Scientist: The target is a TfoX/Sxy family protein from Spartinivicinus.

Its sequence is: MTATSITSTNEFIQTVQQLLKPLGDIGGKQIFGGYGLQIAAKQFAIIRGTTIYFRVDDITRQKYLDKGMQPFSYASTKGIVKVKQYYEAPEELIKYPTLLVKWAKEAVDIVVNKT

The starting minibinder is: SFEELSKEEQKDKLEDYRDMLDNSLKEGGVSEEDRERLVKLYDDKVERIEDGPLSFDEMRGEMVEAALDAENREKAREIIENFFDFMEDILRDQ

Backbone model:
């Protein structure tokens, strides 16, 4: 499973990068056992396994919460740490590239407009 | 914001990221010895908040310099830089 999971994650990253090309040049770097997607050197998403987490703000977070999506999180010696700035994108968005791009653009706008 | 928190609150938040740093170094293939040294340096820097205001730039710089002593120094440096990029982005957005 580990080798298959690693292969699947790399293929998933490439698929997401291809689907998001309408946003511009999508870069990335390794983070915390996941992969951070960047545009203009600003991280707007995290990929872990085959789950996408998009950057949110107090306004855009609500639709993620309405769909029962969870924040990016990790285990620590003090318990589970939740990162409220990134929320799990609904899995079905992969089936609808135009909608996926729309949700990703919201995340990009947050990080590009943040000073 | 992070800068407006008490020193105790600042330390608590930075401690939340300690395990993230440790796991990143382990997953990146940094030796156990180098990883333990770097995590200890992080812990020591967090404790120094009692002695004066925190500078993320200073903390990053000292951690990067320490990473250059690692056996796999290029990877260790990269992990430290990415860790601070992520942590600062999250902490300053609070």

All structures and effects on binding discussed here are computer predictions, not laboratory measurements.

The first mutant is Asp89→Ser, in the binder's helix 4, where the aspartate forms salt bridges with the target's Arg55 and Lys114. What happens?

Colleague: It is predicted to bind worse. Serine keeps no stable contact with the target, probably because a short, neutral side chain cannot replace a carboxylate between positive charges. The starting design stays.

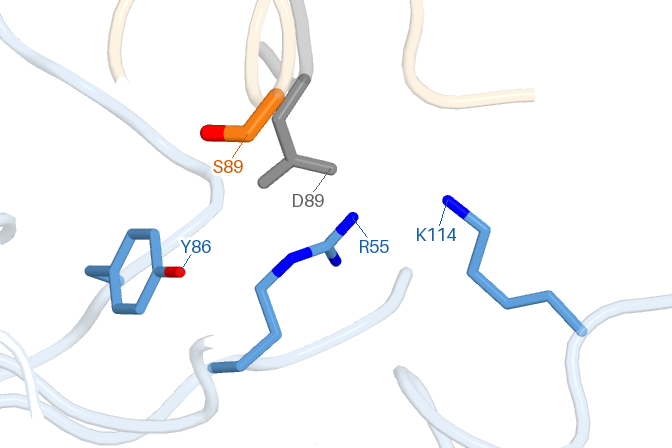
Asp89→Ser near the target's Arg55, Tyr86 and Lys114, with the old side chain in gray, the new one in orange and target residues in blue. Only one of the repeated predictions is pictured each time, with dashes for its possible hydrogen bonds; the text goes by what most predictions agree on, which may be fewer bonds.

Scientist: In helix 1, Met20 rests against the target's Phe32 and Tyr74. How does Met20→Leu fare?

Colleague: The modelled interaction gets weaker, so methionine stays. Leucine meets the same rings, which leaves the loss unexplained by contacts alone. Perhaps a flexible, unbranched chain fits them more closely.

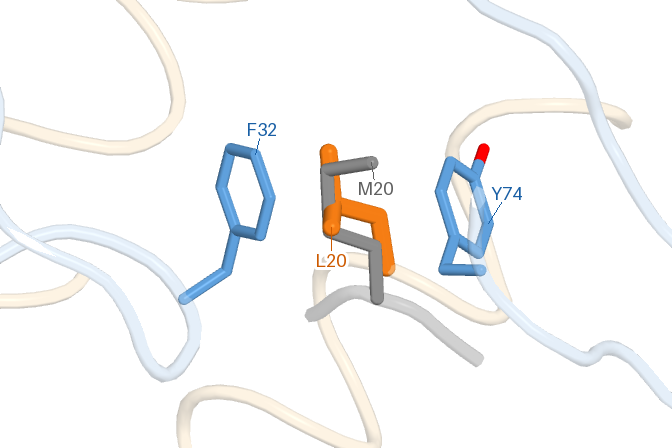
Met20→Leu with the target's Phe32 and Tyr74.

Scientist: What about Gln94→Pro? That is the binder's terminal residue, and it only grazes the target's Gln85.

Colleague: The mutation is predicted to be neutral and is not kept. Proline brushes the target's Lys84 and Gln85, while the binder's Asp93 gains a backbone hydrogen bond to Gln85. This tail position seems to contribute little.

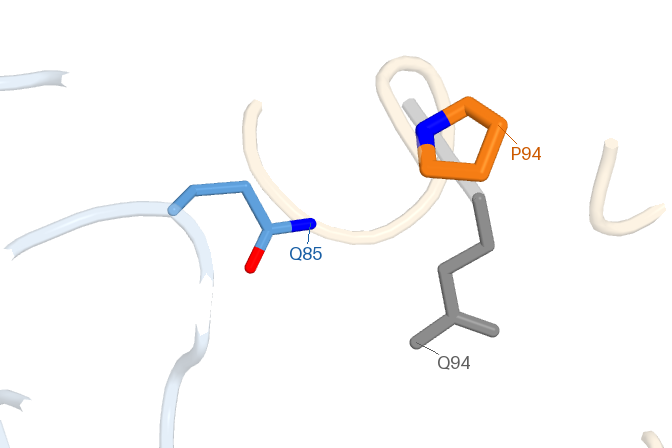
Gln94→Pro beside the target's Gln85.

Scientist: The next mutant combines Met20→Phe, Ser24→Leu and Asn82→Asp. Met20 lies on the target's Phe32 and Tyr74, and Ser24 skims Phe32. Asn82, in helix 4, leans on the target's Lys29 and hydrogen-bonds to it and to the Gln30 backbone.

Colleague: By the model, this one is far less likely to bind, and it is dropped. It cannot be placed reliably on the target. Bulkier residues might crowd Phe32, and aspartate lacks asparagine's hydrogen-bond donor, but no single mutation can be blamed.

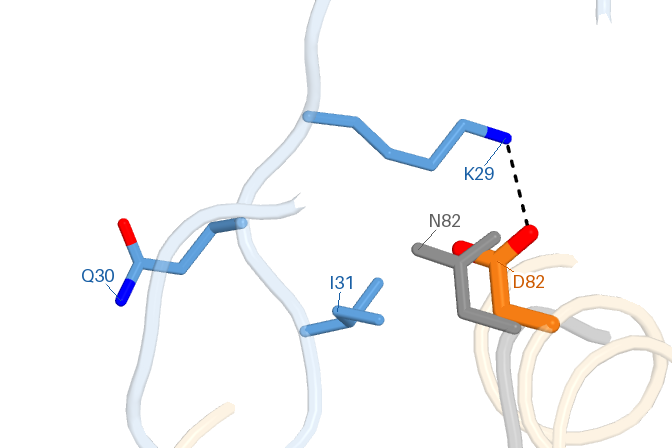
Asn82→Asp with the target's Lys29, Gln30 and Ile31.

Scientist: Ile90, in helix 4, nestles against the target's Val83, Gln85 and Tyr86, with a backbone hydrogen bond to Gln85. What does Ile90→Phe do?

Colleague: It is predicted to be strongly deleterious, so isoleucine stays. No dependable bound structure emerges. Phenylalanine is also hydrophobic, which suggests that the trouble is the size or shape of its rigid ring.

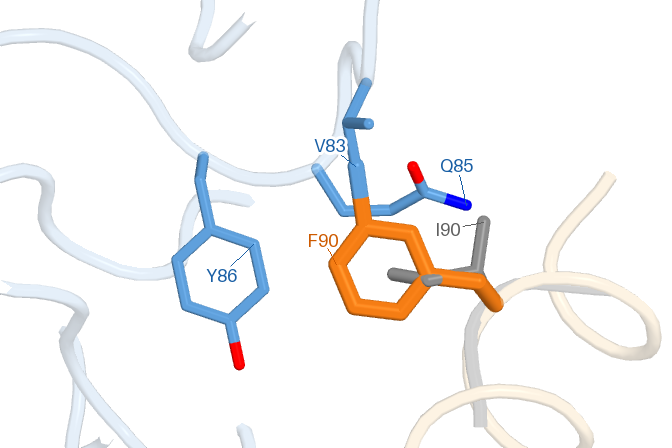
Ile90→Phe among the target's Val83, Gln85 and Tyr86.

Scientist: And Asp12→Glu, in helix 1? The aspartate has a salt bridge and a backbone hydrogen bond with Lys78, on a target loop.

Colleague: Predicted binding is about the same, and the mutation is not adopted. Glutamate holds no lasting target contact, but the binder's Glu15 and Asp16 also pair with Lys78 and may cover the loss.

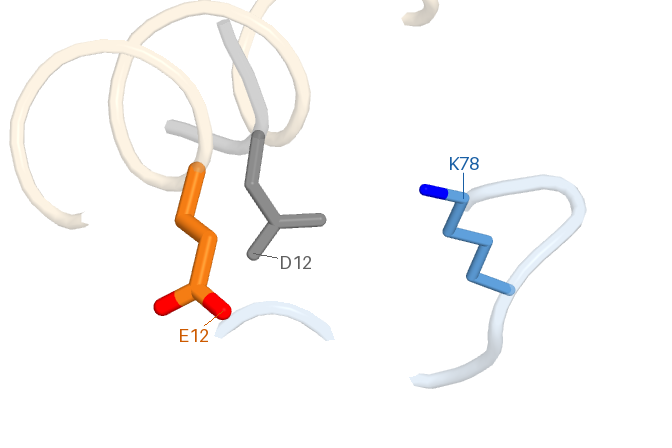
Asp12→Glu near the target's Lys78.

Scientist: Phe86, in the binder's helix 4, sits against the target's Ile31 and Ile46. How does Phe86→Arg turn out?

Colleague: The modelled interaction gets much weaker, and phenylalanine stays. The model finds no convincing arrangement for the complex. Arginine would put a charge against hydrophobic side chains, where shedding its water is likely to be costly.

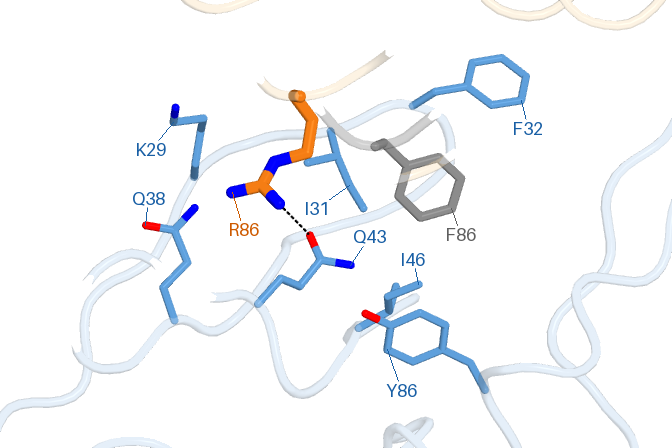
Phe86→Arg with the target's Lys29, Ile31, Phe32, Gln43, Ile46 and Tyr86.

Scientist: Now take Glu27→Asp, Ile90→Asp and Asp93→Tyr together. Glu27, in helix 1, lightly touches the target's Phe32 and Gly33. Ile90 contacts its Val83, Gln85 and Tyr86. Asp93, in the tail, forms a salt bridge with the target's Arg55 and lies against Gln85.

Colleague: This mutant is predicted to bind far worse and is set aside. Its position on the target is uncertain. A charge in the hydrophobic site at 90 and the removal of Arg55's partner at 93 are both plausible causes, but the mutations' effects cannot be separated.

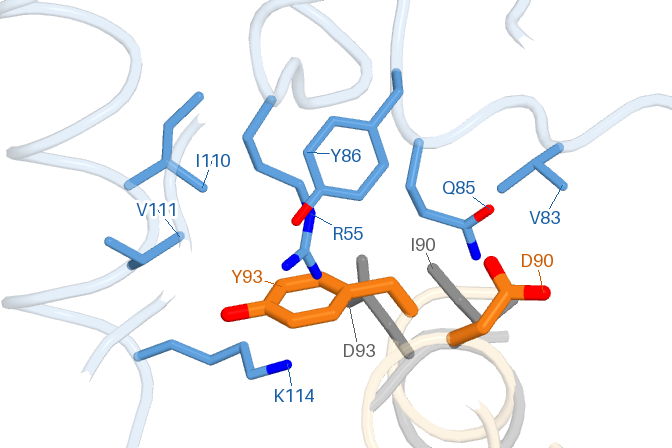
Asp93→Tyr and Ile90→Asp laid onto the earlier design's pose, with the target's Arg55, Val83, Gln85, Tyr86 and Lys114.

Scientist: Back in helix 1, Glu15 makes a salt bridge with the target's Lys78. What comes of Glu15→Asp?

Colleague: The model sees essentially no change in binding, so glutamate remains. The shorter aspartate still reaches Lys78, although the binder's Asp12 loses its own salt bridge there. This acidic cluster appears to tolerate some rearrangement.

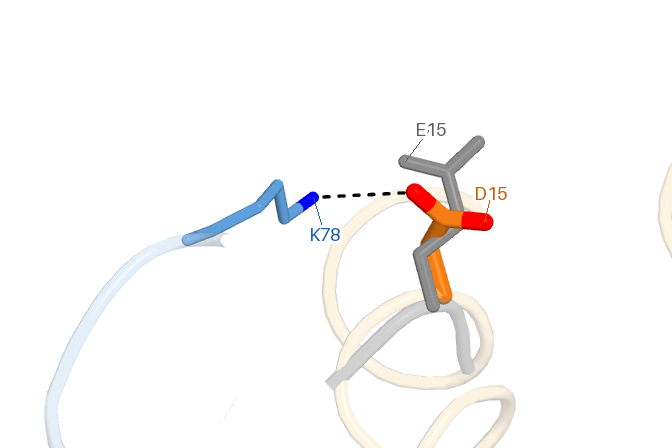
Glu15→Asp beside the target's Lys78.

Scientist: What about Ile90→His, replacing the isoleucine that meets the target's Val83, Gln85 and Tyr86?

Colleague: It is much less likely to bind, by the model, and is discarded. There is no trustworthy bound structure to inspect. Histidine is flat and rigid like phenylalanine, and polar too, so this site probably prefers an aliphatic side chain.

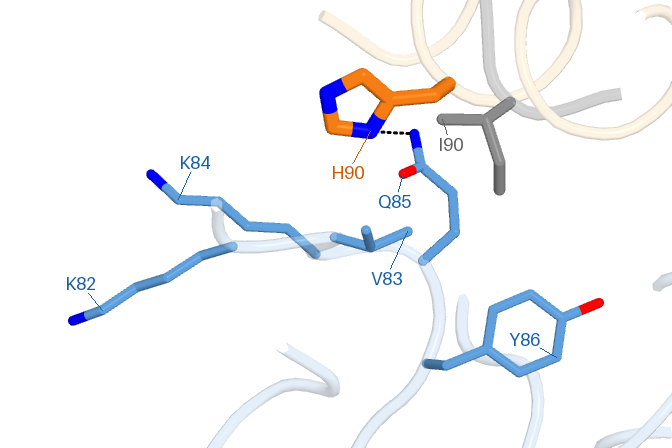
Ile90→His with the target's Val83, Lys84, Gln85 and Tyr86.

Scientist: The binder's Phe83, in helix 4, has no persistent contact with the target. What is the prediction for Phe83→Lys?

Colleague: Strongly deleterious, so the starting design is still the best design so far. The model cannot settle on how the mutant docks. Target contacts don't explain this. The phenylalanine may support the binder's own helix packing, which a charged lysine could disturb.

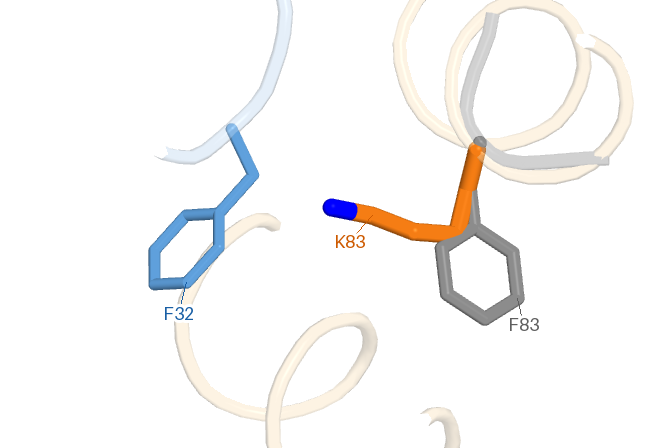
Phe83→Lys near the target's Phe32.

Scientist: Next is Asn82→Trp. The asparagine lies against the target's Lys29, with hydrogen bonds to it and to the Gln30 backbone.

Colleague: That mutant is predicted to bind better and becomes the best design so far. Tryptophan spreads over the target's Lys29, Ile31 and Phe32 and hydrogen-bonds to Gln43. Elsewhere, the binder's Phe86 gains contact with the target's Tyr86, and Asp93 gains a backbone hydrogen bond to the target's Gln85. Covering nonpolar surface with the large indole ring apparently outweighs losing asparagine's hydrogen bonds and the salt bridge from the binder's Asp85 to Lys29.

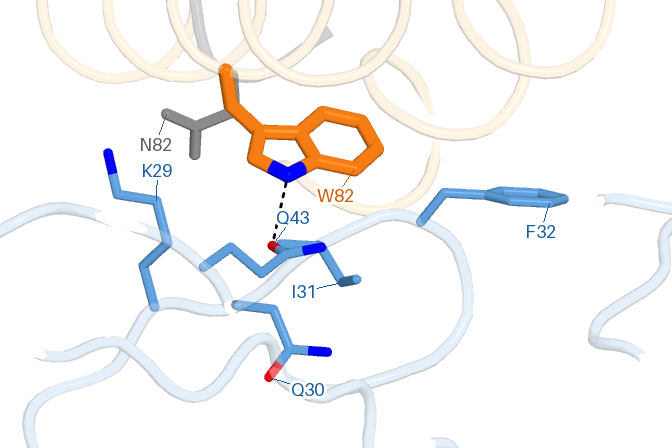
Asn82→Trp with the target's Lys29, Gln30, Ile31, Phe32 and Gln43.

Scientist: With Trp82 in place, Ser24 in helix 1 rests on the target's Phe32. Does Ser24→Gln make a difference?

Colleague: The modelled interaction is about as strong as before, so serine stays. Glutamine keeps the contact and adds a hydrogen bond to the Phe32 backbone. That bond may only repay the cost of fixing a flexible side chain and displacing water.

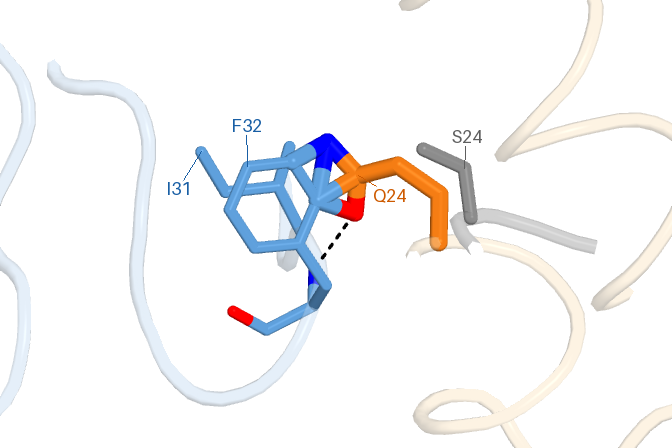
Ser24→Gln beside the target's Ile31 and Phe32.

Scientist: The binder's Phe86 now lies against the target's Ile46 and Tyr86. What does Phe86→Tyr do?

Colleague: It is predicted to bind much worse, so phenylalanine is retained. The new tyrosine only skims the target's Gln43, Phe72, Val83 and Tyr86, and the binder's Ile90 loses its contact with that target tyrosine. As with arginine, a polar group seems unwelcome here. Even one hydroxyl may keep the ring from seating.

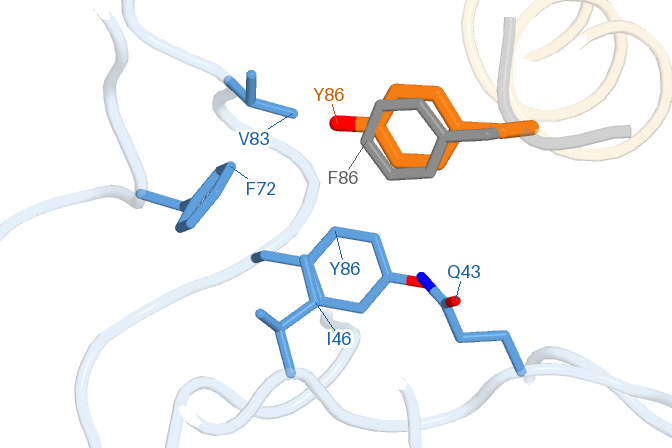
The binder's Phe86→Tyr among the target's Gln43, Ile46, Phe72, Val83 and Tyr86.

Scientist: And Gln94→Asn? In the best design so far, the terminal glutamine just brushes the target's Lys84 and Gln85.

Colleague: This is predicted to be neutral, and it is not carried forward. Asparagine makes no consistent target contact, and the binder's Asp93 loses its backbone hydrogen bond to Gln85. As the proline mutant suggests, these details at the chain's end probably matter little.

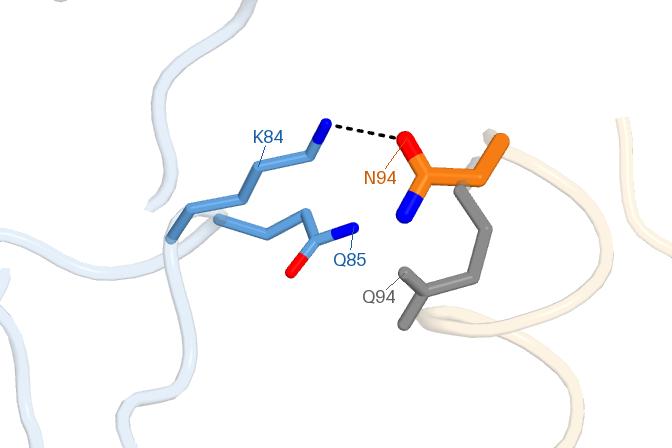
Gln94→Asn near the target's Lys84 and Gln85.

Scientist: Tyr17, in the binder's helix 1, makes only glancing contact with the target's Tyr74. How does Tyr17→Phe compare?

Colleague: The modelled interaction gets stronger, and Phe17 joins Trp82 in the best design so far. Phenylalanine touches Tyr74 just as lightly, so the contacts offer no explanation. Removing the hydroxyl might help the ring pack within the binder.

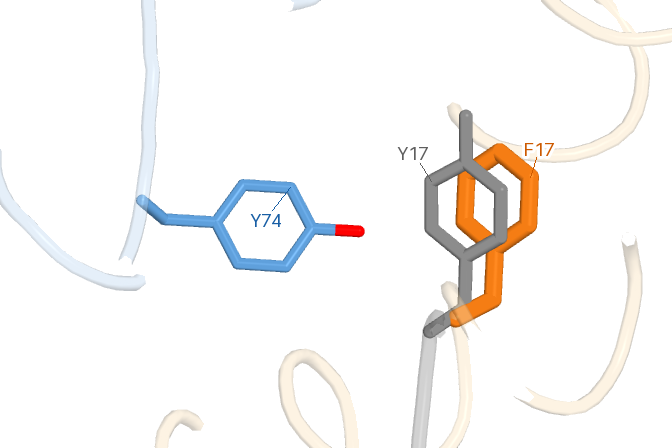
Tyr17→Phe beside the target's Tyr74.

Scientist: On that background, consider Ser24→Gln, Gly28→Ala and Ile90→Leu together. Ser24 now only grazes the target's Phe32, and Gly28, also in helix 1, has no regular target contact. Ile90 meets the target's Val83, Gln85 and Tyr86, with its backbone hydrogen bond to Gln85.

Colleague: By the model, this mutant is far more likely to bind, and all three mutations are kept. Gln24 lies on Phe32 and hydrogen-bonds to its backbone, Ala28 has no steady partner on the target, and Leu90 keeps isoleucine's contacts. The binder's Trp82 and Phe86 pick up packing against Phe32 while Asn23 gives it up, and Asp19 gains packing against the target's Thr77.

Alanine may steady the helix, and leucine may fit better while staying aliphatic. Still, none can be credited individually, and Ser24→Gln alone is predicted to be neutral on the earlier background.

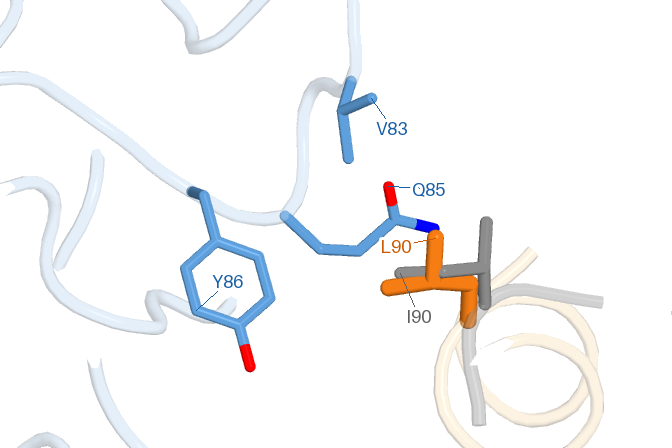
Ile90→Leu with the target's Val83, Gln85 and Tyr86.

Scientist: Which design is best overall?

Colleague: That one, carrying Tyr17→Phe, Ser24→Gln, Gly28→Ala, Asn82→Trp and Ile90→Leu. It is predicted to bind far better than the starting design, and the model is confident of its interface.

Its sequence is: SFEELSKEEQKDKLEDFRDMLDNQLKEAGVSEEDRERLVKLYDDKVERIEDGPLSFDEMRGEMVEAALDAENREKAREIIEWFFDFMEDLLRDQ

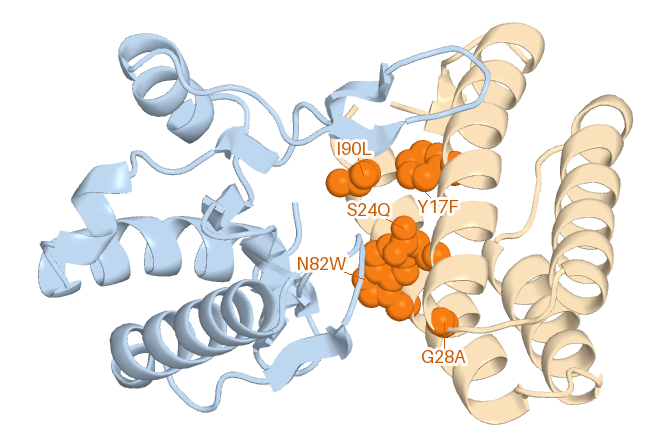
The whole final complex, with the target in pale blue, the binder in pale orange and side chains that differ from the start as orange spheres.

Scientist: So what does this target want from a binder?

Colleague: The predictions favor a hydrophobic center supplied by helices 1 and 4. That means tryptophan at binder position 82 over the target's Lys29, Ile31 and Phe32, and phenylalanine at 86 against its Phe32, Ile46 and Tyr86. Position 90 suits leucine or isoleucine against the target's Val83, Gln85 and Tyr86, and position 20 suits methionine against its Phe32 and Tyr74.

Around that center, they favor acidic side chains. The binder's Asp89 and Asp93 pair with the target's Arg55, and Asp12, Glu15 and Asp16 with Lys78, while Asp19 hydrogen-bonds to the target's Ser76 and Thr77. Of these, only Asp89 has a single mutation supporting its importance. Binder positions 12 and 15 accept either acid, and 94 is tolerant. With little direct contact, phenylalanine is still preferred at 17 and 83, and Gln24 and Ala28 are favored as a set with Leu90.

The predictions argue against polar or charged groups at 86, rings at 90, lysine at 83, leucine at 20 and losing the carboxylate at 89.